Fitting a nanobody to a DUF1476 protein from Kiloniella

The chemical problem at this site is that greasy and charged side chains lie close together. The target, a DUF1476 domain-containing protein from Kiloniella, presents a largely helical surface where methionine, tryptophan and leucine sit among glutamates, arginines and a lysine. A binder has to cover the hydrophobic groups while leaving the charges with either water or a suitable partner.

The target sequence is: MTTAFNELEKAHENKFQHDLELQFRAKARRNHMVGLWAAELLGLKNGEAHRYAEELVGLHIKDTGWQQIHQRILSDFSHRGVQKSAHQIERTIHELMAEADYQIRNA

The starting binder is a nanobody of 117 residues: EVQLVESGGGLVQPGGSLRLSCAASGGDTDLIRMGWFRQAPGKEREFVAAILTVLSSTAYADSVKGRFTISADNSKNTAYLQMNSLKPEDTAVYYCAKRLVNSVVDWGQGTLVTVSS

Structure prediction before any mutation:
């Protein structure tokens, strides 16, 4: 019984740490894809698009929610005349979180 | 709420080419994950091609690989299927679809492609 309890406790701890890693990777993946989507609409290409996406990944690493990414994109779209509402940007962020979760879990 | 409208179908001789377009309008017009499917008379609808636009990641059915190319342009809310080296076996109604992971959420009305001498 003691050995079985120890193995169950170790399994729960390993799953918790694994889940935290998956969440971190999924957020980074989401922000990268969101950045590439936004870069396309901003007219950025190739290396510029990837630099923009990496900037958004960097913002999220500061342990802020998706709202900081949302505000950055909203500001950039407004500045460049991209016609997307705050709601449309939020919807895309949420759709890409689901895609990122899928990719991370099935990679 | 999103409306998907295919165009570009028609009659073409074997070996010919067609480009299909799928324009999104109305609700959520952002093209994140898109696909093309086709249905020949008397057959089940089958997968043709898919794209995850933000990564330009594509997948193709074996029967069309090397001949068909899927693409998308989010600035125009339009997805495309370039079909080259067409064969009579490609005759079908072609549908575009907007997808979420593991499901299709919206279908277009279809466009007929006929490949015949």

All structures and shifts in binding described here come from computation, not experiment. Numbering runs sequentially along each chain and follows no antibody scheme.

In the starting model, the binder's CDR1 lies against target W37, K84 and the stretch from R91 to L96. CDR2 reaches target M33, W37 and E99, while CDR3 meets target E95, E99 and Y102. Each round makes one change to the running best and is judged against it.

Round 1. D to G at position 28, in CDR1, improves predicted binding. The aspartate rests against target R91 but also puts its negative charge near target E95. Glycine only grazes R91 and removes that pairing of like charges. Relief of repulsion may help in this design, as may a freer backbone, though the contacts establish neither. G28 is carried forward.

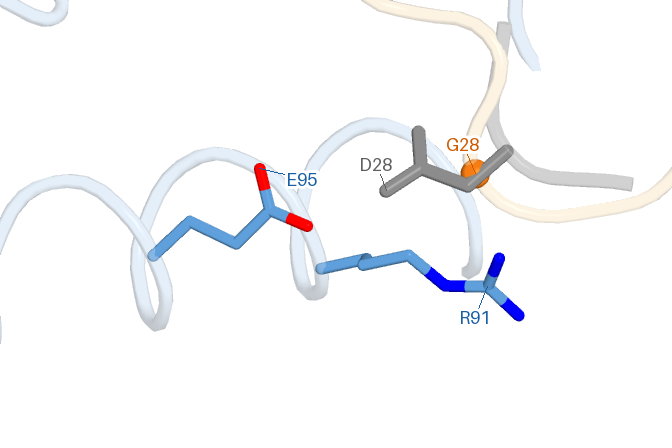
D to G at position 28, with the old side chain in gray, the new residue in orange and target R91 and E95 in blue. Throughout, dashed lines are the polar contacts of just the one model drawn; the text counts only contacts that most of the models share.

Round 2. With D to V at position 30, also in CDR1, the design ranks far worse. The aspartate lies against target W37, hydrogen bonds to it and forms a salt bridge with target K84. Valine's side chain can make neither polar interaction, which may matter in this particular design. The variant cannot be placed reliably on the target, however, so there are no new contacts to inspect. D30 stays.

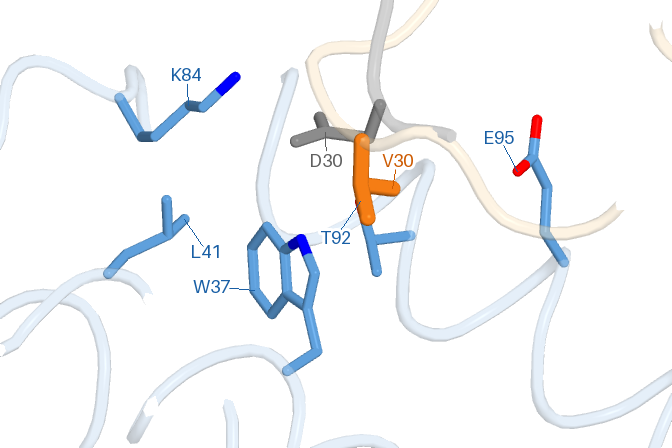
D to V at position 30, with the variant laid onto the earlier design's pose beside target W37, L41, K84, T92 and E95.

Round 3. In CDR2, L to Y at position 52 greatly reduces predicted binding. Leucine sits against target E99, whereas the tyrosine variant has no dependable binding arrangement. A larger, more rigid ring may simply not fit the space that leucine occupies, and the change is dropped.

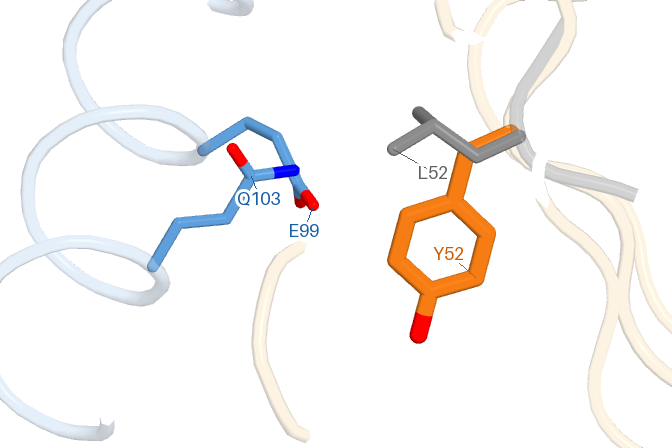
L to Y at position 52, shown with target E99 and Q103.

Round 4. R to M at position 99, in CDR3, greatly improves predicted binding. Neither side chain keeps a consistent contact with the target. The difference appears at binder V101, which gains a backbone hydrogen bond to target E99 and packing against the same residue. The effect therefore looks indirect: an uncharged, flexible methionine may let the loop settle more closely onto the helix. M99 joins G28 in the running best.

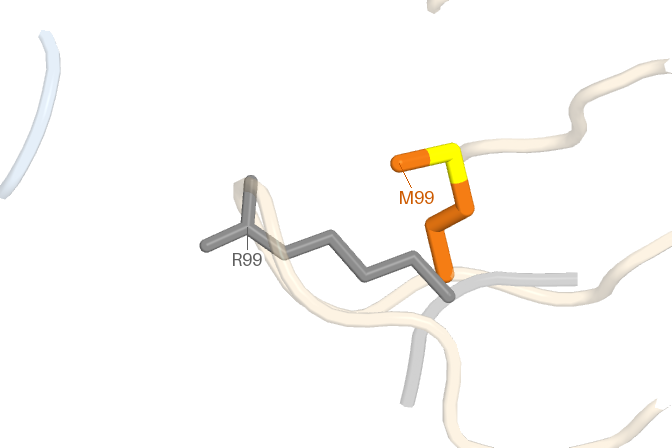
R to M at position 99, with no target residue near enough to draw.

Round 5. After T to V at position 29, in CDR1, predicted binding is essentially unchanged. Threonine just brushes target K84, and the similarly shaped valine just brushes target R91. Elsewhere, binder N74 gains a hydrogen bond to target E40 while binder D30 loses its hydrogen bond to target W37. These shifts may roughly cancel, and T29 is retained.

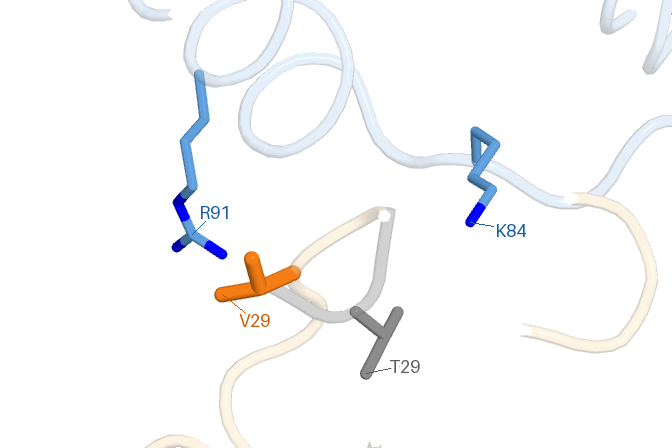
T to V at position 29, alongside target K84 and R91.

Round 6. G to D at position 28 restores the starting residue, and the design ranks about the same. Where glycine grazes target R91, aspartate leans on it and forms a salt bridge. It also sits near the like charge of target E95 again, and binder D30 loses its hydrogen bond to target W37. Gains and costs appear to balance now that M99 is present, so glycine's advantage in round 1 seems to depend on context. The running best keeps G28.

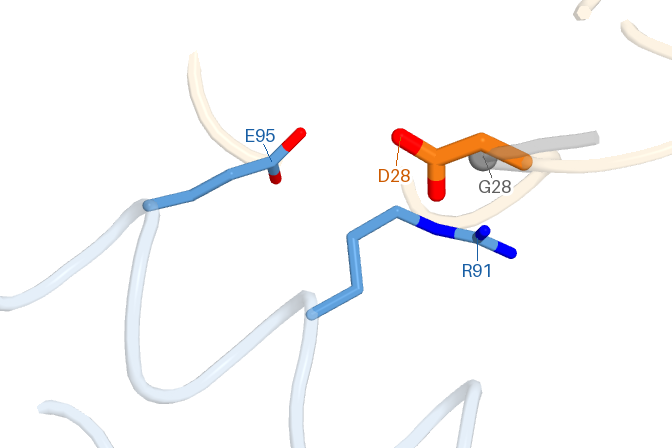
G to D at position 28, shown with target R91 and E95.

Round 7. G to T at position 27, in CDR1, makes no appreciable difference to predicted binding. Glycine has only a glancing contact with target R91, and threonine has no lasting contact at all. Little seems to be gained or lost, and G27 remains.

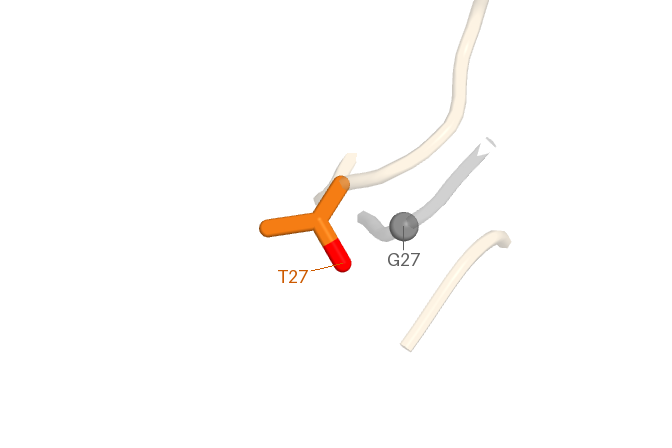
G to T at position 27, with no target residue within drawing distance.

Round 8. D to L at position 30 reduces predicted binding. Leucine stays against the same target residues, W37 and K84, but replaces the aspartate's hydrogen bond and salt bridge with nonpolar packing. It finds no new partners, which may be why that packing does not repay the loss. The running best keeps its aspartate.

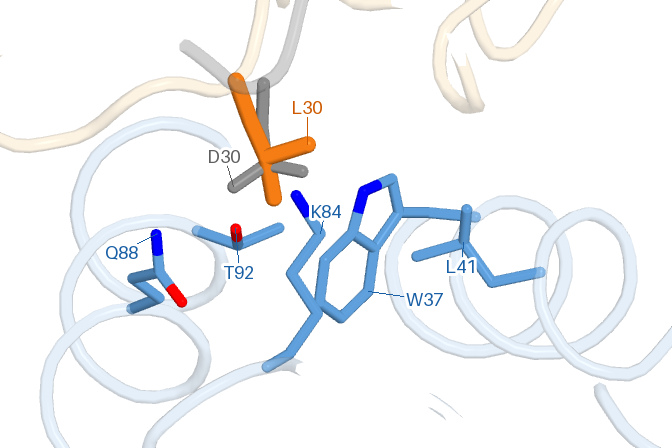
D to L at position 30, among target W37, L41, K84, Q88 and T92.

Round 9. The variant with N to L at position 102, in CDR3, ranks about level with the running best. Asparagine hydrogen bonds to target Y102, and leucine lies against it instead. Tyrosine offers both a hydroxyl and an aromatic face, so polar and greasy partners may serve about equally well. The change is not kept.

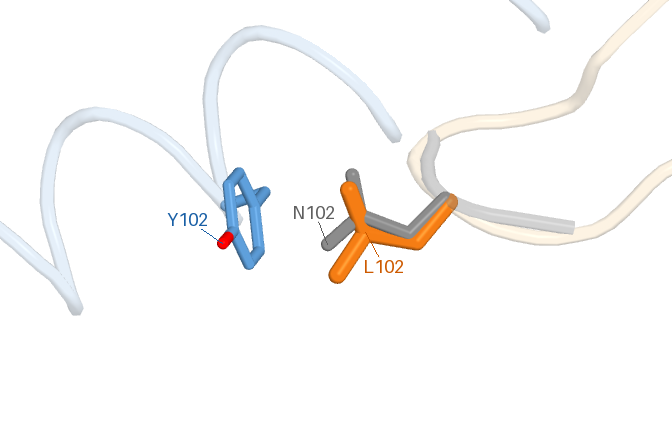
N to L at binder position 102, next to target Y102.

Round 10. With L to P at position 55, in CDR2, predicted binding is sharply reduced. Leucine covers target M33, whereas proline meets target L36. Binder V54 also picks up L36, and binder R33 loses its packing against target E99. Proline restricts the backbone and has no amide hydrogen, so it plausibly reshapes the loop and disturbs contacts beyond its own. L55 stays.

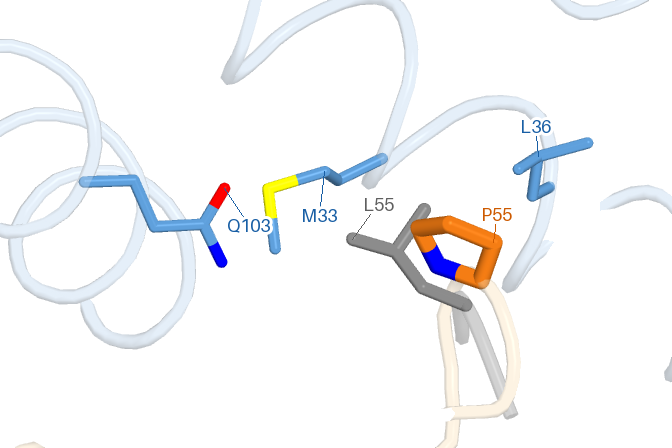
L to P at position 55, shown with target M33, L36 and Q103.

Round 11. V to T at position 54, in CDR2, ranks far worse. Valine nestles against target M33 and W37. Threonine keeps both and adds target L96, while binder V101 loses its packing against target E99. The two side chains are nearly the same shape, so the likely cost is chemical: a hydroxyl replaces a methyl among hydrophobic groups, where it would shed water with little compensation. V54 is retained.

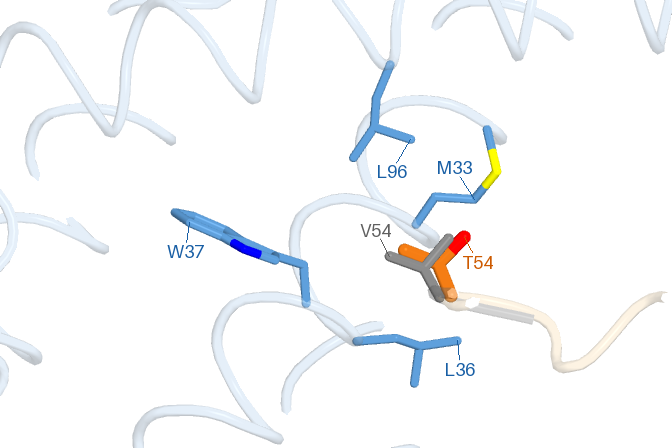
V to T at position 54, among target M33, L36, W37 and L96.

Round 12. L to N at position 52 strongly reduces predicted binding. Leucine's contact with target E99 gives way to a model with no trustworthy placement of the binder. Asparagine is close to leucine in size, so excess bulk cannot explain both this result and the tyrosine one. The position seems to favor leucine's combination of shape and nonpolar character, and L52 is kept.

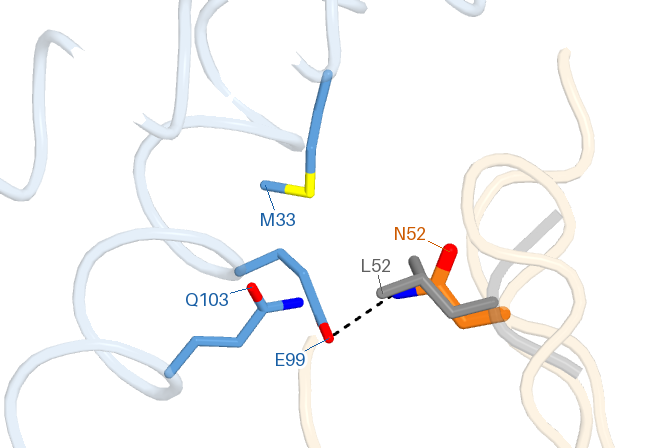
L to N at position 52, alongside target M33, E99 and Q103.

Round 13. L to T at position 55 leaves predicted binding about where it was. Threonine rests on target M33 just as leucine does. That a smaller, more polar residue is tolerated suggests that proline's penalty comes from backbone geometry or from leaving M33, more than from any strict need for leucine. The running best is unaltered.

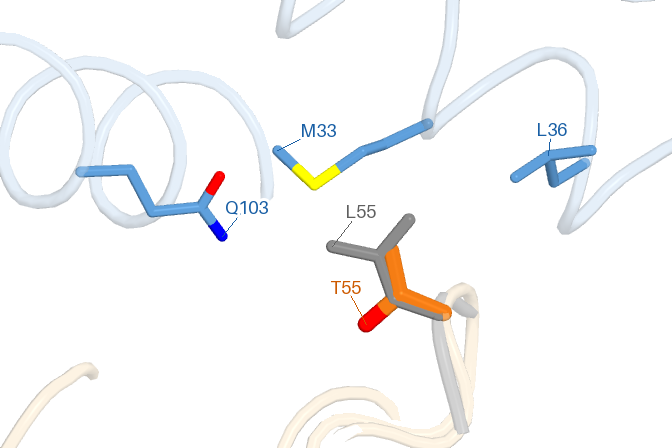
L to T at position 55, shown with target M33, L36 and Q103.

Round 14. D to V at position 30, now made with M99 in place, improves predicted binding. The aspartate's interactions with target W37 and K84 go, and valine settles against target Q88 and R91. Binder T29 gains a backbone hydrogen bond to target Q88, binder I32 gains packing against target T92, and N74 in the binder's framework gains a backbone hydrogen bond to target K84. CDR1 appears to reseat around the compact, branched valine in a way it does not around leucine. The same change ranks far worse in round 2, and the two backgrounds differ only at binder position 99. Valine's benefit thus seems to depend on M99, though the contacts do not show how. V30 is carried forward.

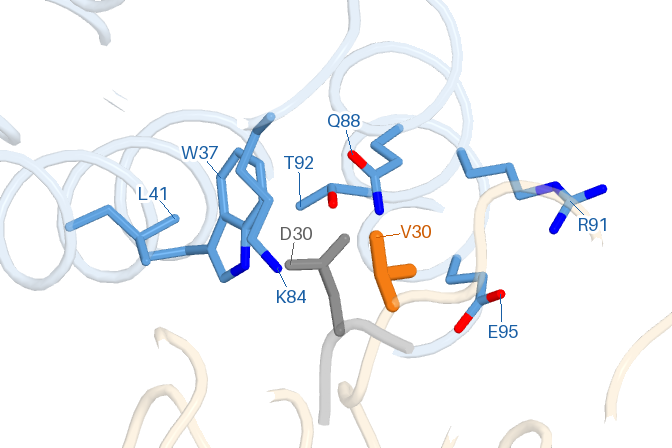
D to V at position 30, among target W37, L41, K84, Q88, R91, T92 and E95.

Round 15. Following S to R at position 103, in CDR3, predicted binding is effectively unchanged. Neither residue engages the target consistently. The site has several glutamates, but an added positive charge apparently earns nothing without reaching one. S103 remains.

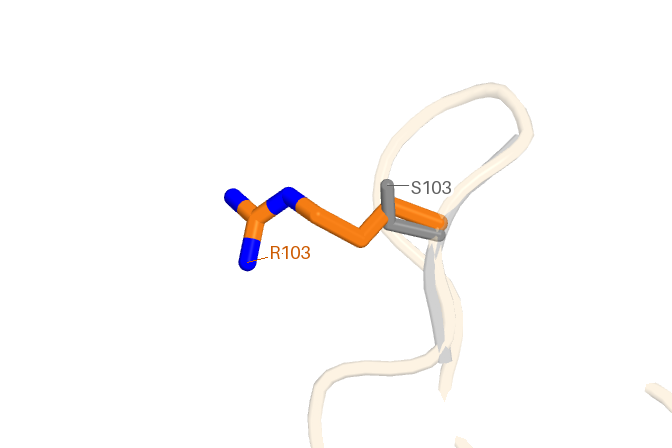
S to R at position 103, with no target residue close enough to show.

Round 16. With K to L at position 98, in CDR3, the design ranks far worse. Lysine forms a salt bridge with target E95 that leucine cannot make, and the variant has no reliable position on the target. That charge pair probably helps anchor the loop, although an effect on the loop's own shape is also possible. K98 stays.

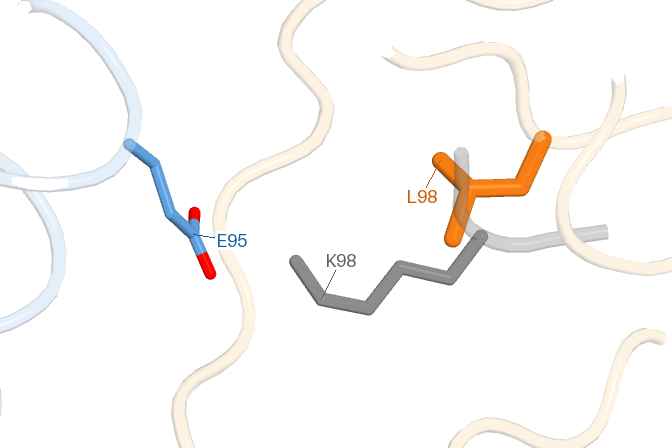
K to L at position 98, next to target E95.

The best design overall comes from round 14 and ranks far better than the start. It carries D to G at position 28, D to V at position 30 and R to M at position 99, and its interface is predicted with confidence.

Its sequence is: EVQLVESGGGLVQPGGSLRLSCAASGGGTVLIRMGWFRQAPGKEREFVAAILTVLSSTAYADSVKGRFTISADNSKNTAYLQMNSLKPEDTAVYYCAKMLVNSVVDWGQGTLVTVSS

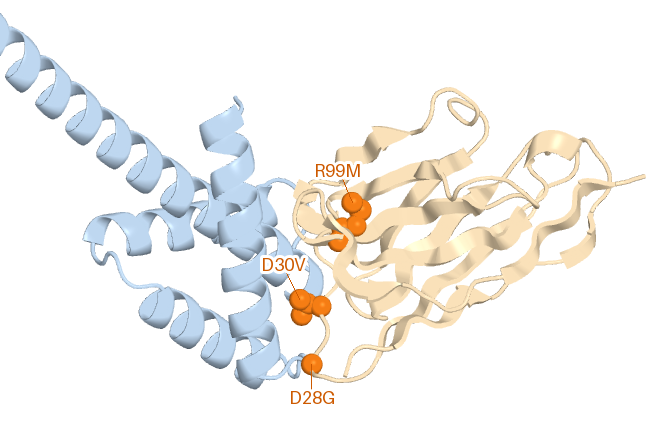
The whole final complex, with the target in pale blue, the binder in pale orange and the side chains that differ from the start as orange spheres.

The predictions favor a binder that meets this target's hydrophobic patch with aliphatic side chains and its E95 and E99 with positive charges. Binder V54 covers target M33, W37 and L96, binder L52 lies against target E99, and binder K98 pairs with target E95. Every replacement tried at these positions is very costly. The model also pairs binder R33 with target E99 and lays binder I32, L100 and V101 along the target helix from T92 to Y102, although no round tests those binder residues.

Around that core, the predictions favor methionine over arginine at binder position 99 and, once it is there, valine at position 30 against target Q88 and R91. Binder positions 27, 29, 102 and 103 tolerate the alternatives tried, as does position 28 in the presence of M99, and position 55 accepts leucine or threonine against target M33. The binder changes to avoid are a hydroxyl at 54, tyrosine or asparagine at 52, proline at 55 and a hydrophobic replacement for the lysine at 98. At position 30, leucine is disfavored, and so is valine while position 99 is still arginine.